Substitutions in a minibinder against a Sphingomonas PepSY domain-containing protein

The target is a PepSY domain-containing protein from Sphingomonas.

Target sequence: MACALLIPAAAHAADRLVGLTAAIITAERQMAGRAIDGELETRSGKLVYEIELVRTDTLHQILIDARTGQIIAVSRPRLLGIYRRWLDGGRMKQAARVRPLGPMLQQVERQPGRVVHDATLKVDDGRPIYEVEVETPTGVVEVTFDALTGQRLTVALDDDDD

Starting binder sequence: MSAEEIVDEALRILKRQLRRRDLDIDIIKRELLKALGDSEEIKRIFERLKGKLAGLDIDTREGRKEMYEIAKEAFEEIKEVVRRR

In silico complex, binder last:
């Protein structure tokens, strides 16, 4: 009866999350847009990835079931007035011009032991930058990328010795 | 969408504003009051929140983390106000 490979259902749920990178790729593909923020959340007792995505001139919230990777909901934020500053002028235009976040996160995770915990697009002095929190074998680090080129911007802490 | 769910959405938005270093407590207050109805109790909670956040450094990860923990406490108070309705 005892299978050494069996894991209790609760441990299986934690061990079988699809991952933020996969969720962002799914959201970007299905919406034909640019994810600008993503993180794991609990909504009504359920683990979900909550993703903000820009498509054309509109901001969407995408909820993805963290276990199945399926889109649960697509909505416009109810409190759109809070996002007015974000929606003004060139920020939406910058978001439409950036490289897709999903493929960049896949590149980050190609190195063994790296797991993306969250990611966001910011604009710093007119420069669109992805800020990514990455778990590595030696700890959690924050790395940044130029969102137009995909080039790593931080000092050699996360530099590959290629 | 329940009143508590609206409050929870506003807190998630605040968290994103902190991450982007683009926090605007006044617009969050205005939009919550618009969605939930005018409330002097909620206004007082926001005034206390603004006071507690004063002097914290949004430009550091540790400052943003502390600001978020303080905001979580304030938003629990807001949820208690809406539960009494």
């Amino acid at each position: 009866m005892a299978c050494a490979l069996l894991i209790p259902a609760a441990a299986h749920a934690a061990d079988r999350l699809v991952g933020l990178t996969a969720a962002i790729i799914t959201a970007e593909r299905q919406m034909a847009g640019r994810a600008i923020d993503g993180e794991l959340e609990t909504r009504s007792g359920k683990l979900v990835y909550e993703i903000e995505l820009v498509r054309t001139d509109t901001l969407h919230q995408i909820l993805i079931d963290a276990r199945t990777g399926q889109i649960i909901a697509v909505s416009r934020p109810r409190l759109l007035g809070i996002y007015r500053r974000w929606l003004d002028g060139g920020r939406m235009k910058q978001a439409a011009r950036v490289r897709p976040l999903g493929p960049m996160l896949q590149q980050v995770e190609r190195q063994p032991g790296r797991v993306v915990h969250d990611a966001t697009l910011k604009v710093d002095d007119g420069r669109p930058i992805y800020e990514v929190e990455v778990e590595t074998p030696t700890g959690v680090v924050e790395v940044t990328f130029d969102a137009l080129t995909g080039q790593r911007l931080t000092v050699a802490l996360d530099d590959d010795d290629d | 969408m329940s009143a508590e769910e609206i409050v929870d959405e506003a807190l998630r938005i605040l968290k994103r504003q902190l991450r982007r270093r683009d926090l605007d407590i006044d617009i969050i207050k205005r939009e919550l009051l618009k969605a939930l109805g005018d409330s002097e109790e909620i206004k007082r909670i926001f005034e206390r929140l603004k006071g507690k956040l004063a002097g914290l450094d949004i430009d550091t990860r540790e400052g943003r983390k502390e600001m978020y923990e303080i905001a979580k406490e304030a938003f629990e108070e807001i949820k208690e106000v809406v539960r009494r309705r």

Every structure and every effect on binding described here comes from a computer prediction, not a measurement.

The first mutant is Arg19Phe, in the binder's first helix, where the arginine forms salt bridges with target Asp37 and Glu39. The substitution is predicted to weaken binding. Phe19 finds no lasting contact and the binder shifts on the target, probably because a nonpolar ring offers these acids neither charge nor hydrogen bonds. Arg19 stays.

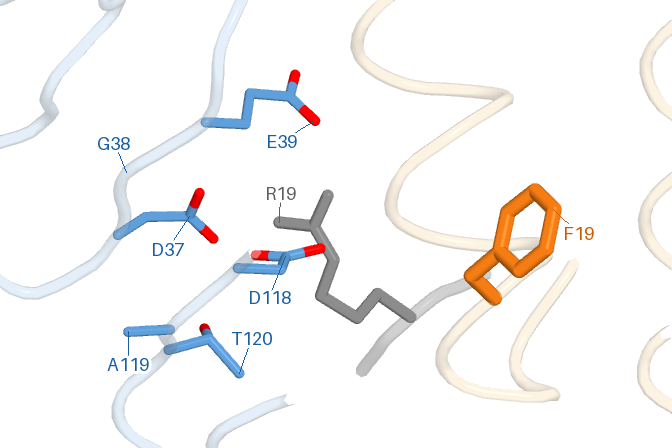
Arg19Phe near target Asp37, Glu39 and Asp118, with the old side chain in gray, the new one in orange and target residues in blue. Dashes in these pictures mark polar contacts in a single prediction; the text goes by what most predictions agree on, which may be fewer bonds.

Ala10Leu enlarges a first-helix residue that only grazes target Leu79. The predicted hold is neither tighter nor looser. Leu10 rests against Leu79, while binder Glu9 trades a hydrogen bond to the backbone of target Arg78 for a salt bridge with target Arg43. Gains and losses may cancel, and the substitution is not kept.

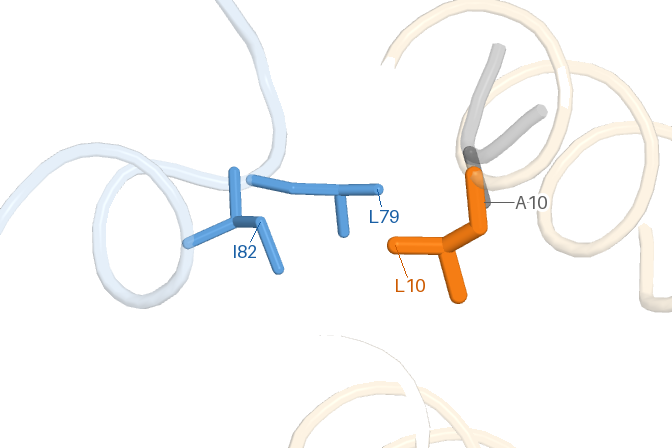
Ala10Leu beside target Leu79 and Ile82.

Ile6Lys/Arg30Met replaces a first-helix isoleucine that brushes target Arg78 and Leu79, and a second-helix arginine near the like charge of target Arg84. The pair is computed to be inconsequential and is set aside. Lys6 skims Leu79, and Met30 has no steady partner. Any relief from repulsion may be offset by lost contacts, including the salt bridge from binder Asp22 to target Arg85.

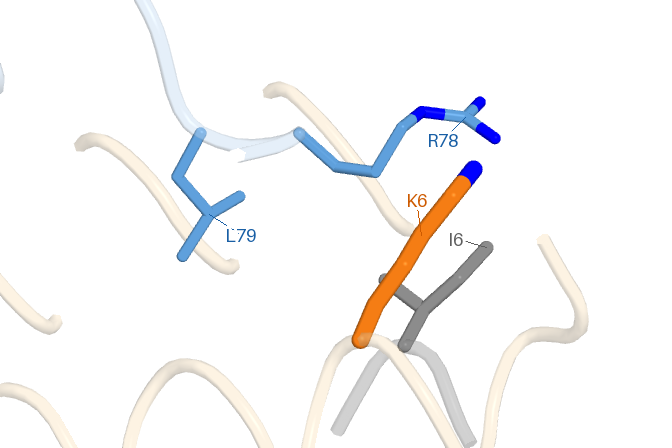
Ile6Lys beside target Arg78 and Leu79.

Arg20Lys alters a first-helix residue that pairs with target Asp37 and Glu52. With lysine installed, the design is expected to be an inferior binder, so Arg20 stays. The mutant cannot be placed reliably on the target, which leaves its contacts unknown. Since the charge is conserved, arginine's broad guanidinium group may be what suits these acids.

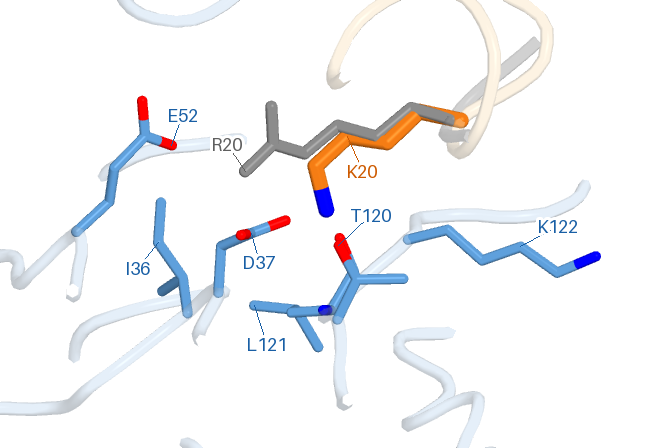
Arg20Lys, overlaid on the earlier design's pose, near target Ile36, Asp37 and Glu52.

Lys15Asp reverses the charge of a first-helix residue that forms salt bridges with target Glu39 and Glu41. The prediction is for worse binding. Asp15 makes no stable contact, and binder Arg12 loses its salt bridge with target Glu50. A short acid is probably repelled by the glutamates that attract lysine, and Lys15 is retained.

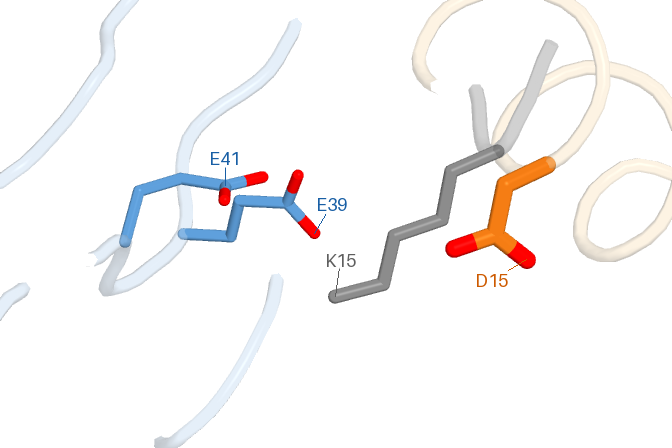
Lys15Asp beside target Glu39 and Glu41.

Ile13Ala trims a first-helix side chain lying against target Leu79, Ile82 and Tyr83. It strengthens predicted binding. Ala13 gives up Leu79 but still touches Ile82 and Tyr83, so a methyl group may fit this hydrophobic surface more comfortably than a branched chain. This mutant becomes the best design so far.

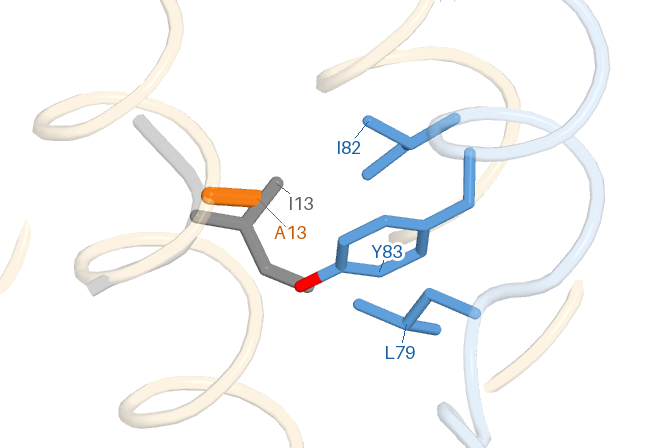
Ile13Ala beside target Leu79, Ile82 and Tyr83.

On that background, Arg19His replaces an arginine that pairs with target Asp37 and Glu39 and also touches Asp118. The modelled grip is about as tight as before. His19 hydrogen bonds to target Asp118 and lies against Thr120. Unlike phenylalanine, histidine supplies a polar contact, which may make up for the lost salt bridges. The substitution is not carried forward.

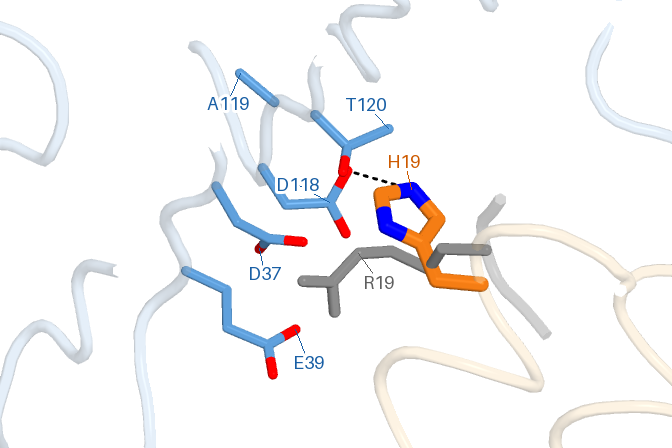
Arg19His among target Asp37, Glu39, Asp118 and Thr120.

Ile27Asp/Thr60Asp changes a second-helix isoleucine resting on target Gly81 and Ile82, and a loop threonine with no regular target contact. The computed verdict is beneficial, and both substitutions join the best design so far. Asp27 only brushes target Gly81, Ile82 and Arg84, while Asp60 has no steady partner. Negative charge near Arg84 may help, but the contacts do not clearly explain the gain, and neither substitution can be credited alone.

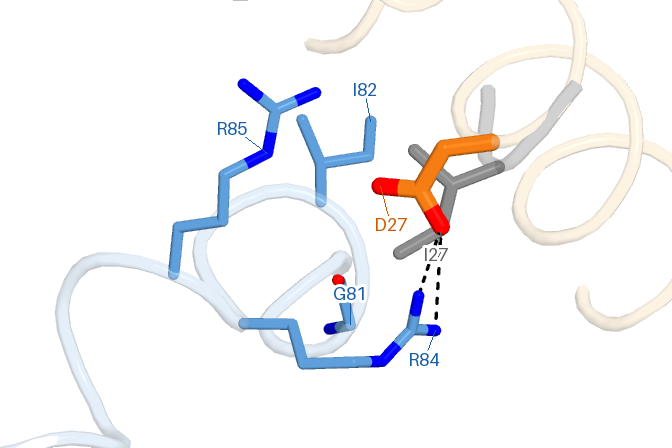
Ile27Asp near target Gly81, Ile82, Arg84 and Arg85.

Ala10Ile/Arg21Lys replaces the alanine that lightly touches target Leu79 and Ile82, and a loop arginine that pairs with target Glu131 and Glu142 close to Lys122. With both installed, the binder is predicted to be far inferior, and the pair is dropped. Ile10 meets Leu79, Lys21 holds neither glutamate, and binder Arg16 loses its bonds to target Glu50 and Tyr83. The lost salt bridges are a plausible cause, though a branched residue at position 10 could also contribute.

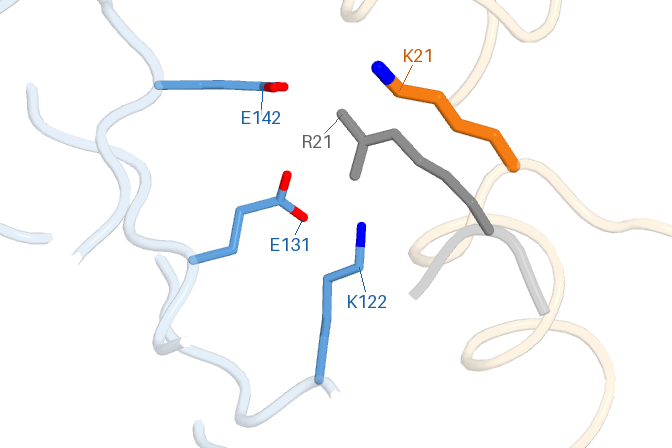
Arg21Lys near target Lys122, Glu131 and Glu142.

Lys65Phe changes a fourth-helix residue that makes no sustained contact with the target. Predicted binding comes out worse, so Lys65 stays. Phe65 makes no such contact either, and the only loss is between binder Arg19 and target Thr120. The contacts leave this result largely unexplained.

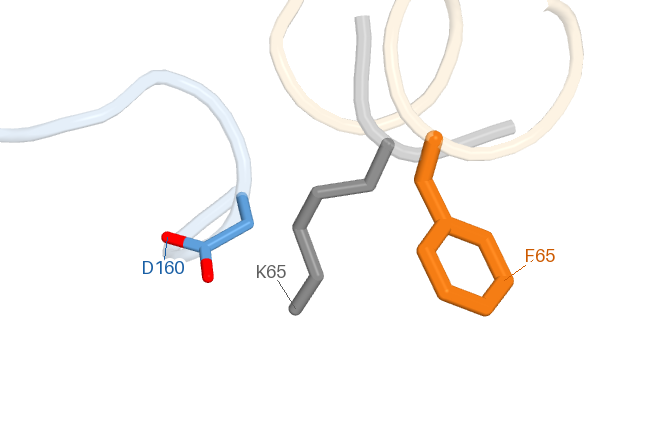
Lys65Phe shown with target Asp160.

Glu31His replaces a second-helix glutamate that sits against target Gly81 and Ile82 and forms a salt bridge with Arg84. It greatly weakens modelled binding and is discarded. His31 keeps the packing and hydrogen bonds to the Gly81 backbone, but the salt bridge is gone, the binder moves, and its Arg16 lets go of target Glu50 and Tyr83. The acid may help set the binder's orientation.

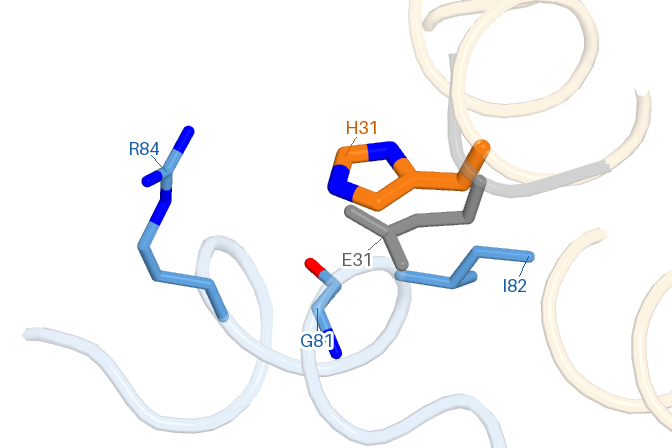
Glu31His beside target Gly81, Ile82 and Arg84.

Gln17Met alters a first-helix residue that just reaches target Ile82. The predicted hold is tighter, making this the best design so far. Met17 settles against target Tyr83 and Trp86, and although some contacts elsewhere lapse, binder Arg19 gains a hydrogen bond to target Thr120. A flexible, nonpolar side chain probably suits these aromatic rings better than an amide does.

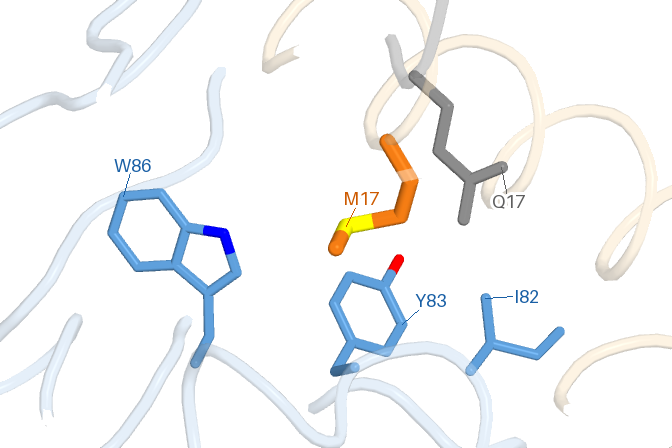
Gln17Met beside target Ile82, Tyr83 and Trp86.

Leu23Ala/Asp27Asn shortens a loop leucine that grazes target Arg85 and neutralizes an aspartate that by now forms a salt bridge with target Arg84. The pair is computed to be detrimental and is not kept. Ala23 makes no lasting contact, and Asn27 hydrogen bonds to Arg84 and the backbone of target Gly81. These bonds may be worth less than the charge pair, but removing the leucine could matter too.

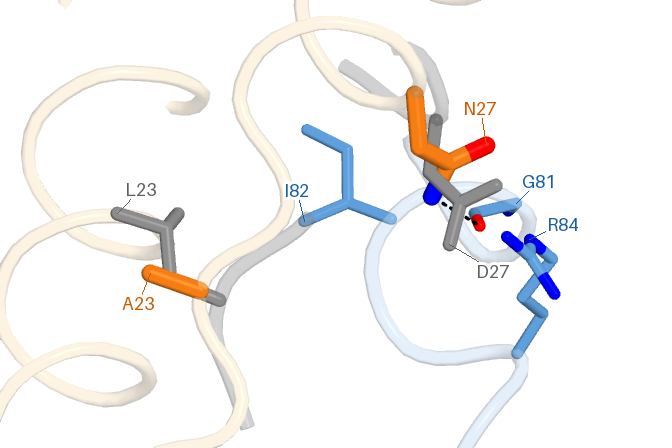
Leu23Ala/Asp27Asn shown with target Gly81, Ile82 and Arg84.

Glu9Gln/Arg64Lys changes a first-helix glutamate that hydrogen bonds to the backbone of target Arg78 and touches Leu79, and a fourth-helix arginine paired with target Glu131. The result is expected to be a much poorer binder, so neither is adopted. Gln9 hydrogen bonds to target Gln61 and the backbones of Arg76 and Arg78, while Lys64 pairs with target Asp161. The binder shifts, and its Ala13 loses target Ile82. The new partners may draw it out of position, though the two effects cannot be separated.

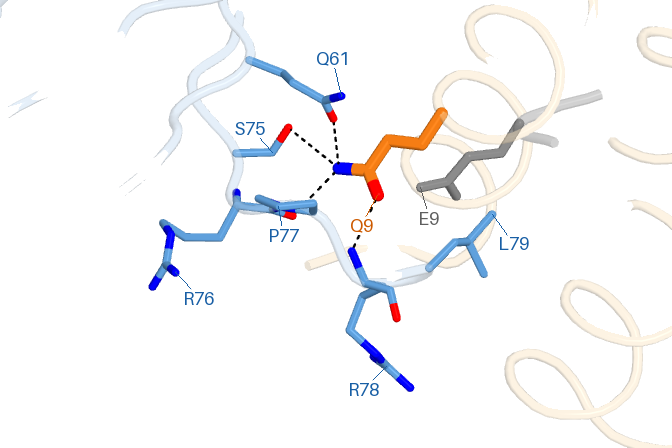
Glu9Gln near target Gln61, Arg76, Pro77, Arg78 and Leu79.

Arg64Gln removes the charge from that same fourth-helix partner of target Glu131. The prediction is for better binding, and the substitution is kept. Gln64 has no steady contact. Elsewhere, binder Ile6 and Arg16 regain packing against target Leu79 and Asp37 respectively, while binder Arg19 loses its salt bridge with Asp37. The bridge from position 64 appears dispensable, but the contacts give no clear reason for the gain.

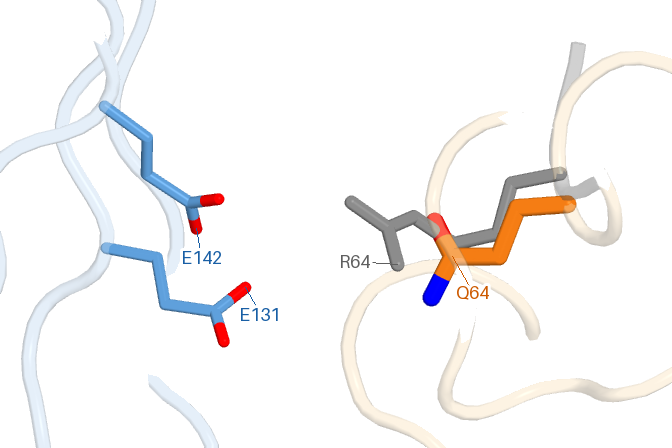
Arg64Gln near target Glu131 and Glu142.

The best design overall carries Ile13Ala/Gln17Met/Ile27Asp/Thr60Asp/Arg64Gln. It is predicted to bind far better than the starting design, and its interface is modelled with confidence.

Final binder sequence: MSAEEIVDEALRALKRMLRRRDLDIDDIKRELLKALGDSEEIKRIFERLKGKLAGLDIDDREGQKEMYEIAKEAFEEIKEVVRRR

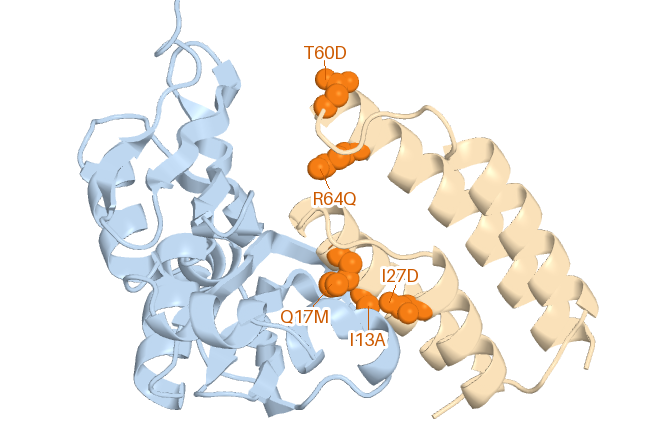
The whole final complex, with the target in pale blue, the binder in pale orange and the side chains that differ from the start as orange spheres.

Against this target, the predictions favor a binder that presents positive charge to the acidic strands. Binder Lys15 pairs with target Glu39 and Glu41, binder Arg16 and Arg20 with target Asp37 and Glu52, and binder Arg21 with target Glu131. Position 20 prefers arginine to lysine, while position 19 accepts arginine or histidine, each able to make a polar contact with target Asp118.

On the target's hydrophobic patch of Leu79, Ile82, Tyr83 and Trp86, the predictions favor fit over bulk, with a small alanine at binder position 13 and a flexible methionine at 17, and no benefit from leucine at 10. Acids line the basic rim of this patch, with binder Glu9 at target Arg78, binder Asp22 at target Arg91, binder Asp24 and Asp27 at target Arg84, and binder Glu31 at the backbone of target Gly81.

The predictions argue against aspartate at binder position 15, phenylalanine at 19 or 65, and histidine at 31. Less certainly, because the evidence comes from paired substitutions, they argue against lysine at 21 and against neutralizing the acids at 9 and 27. Not every salt bridge is worth keeping, as position 64 is predicted to do better with a neutral glutamine than with arginine.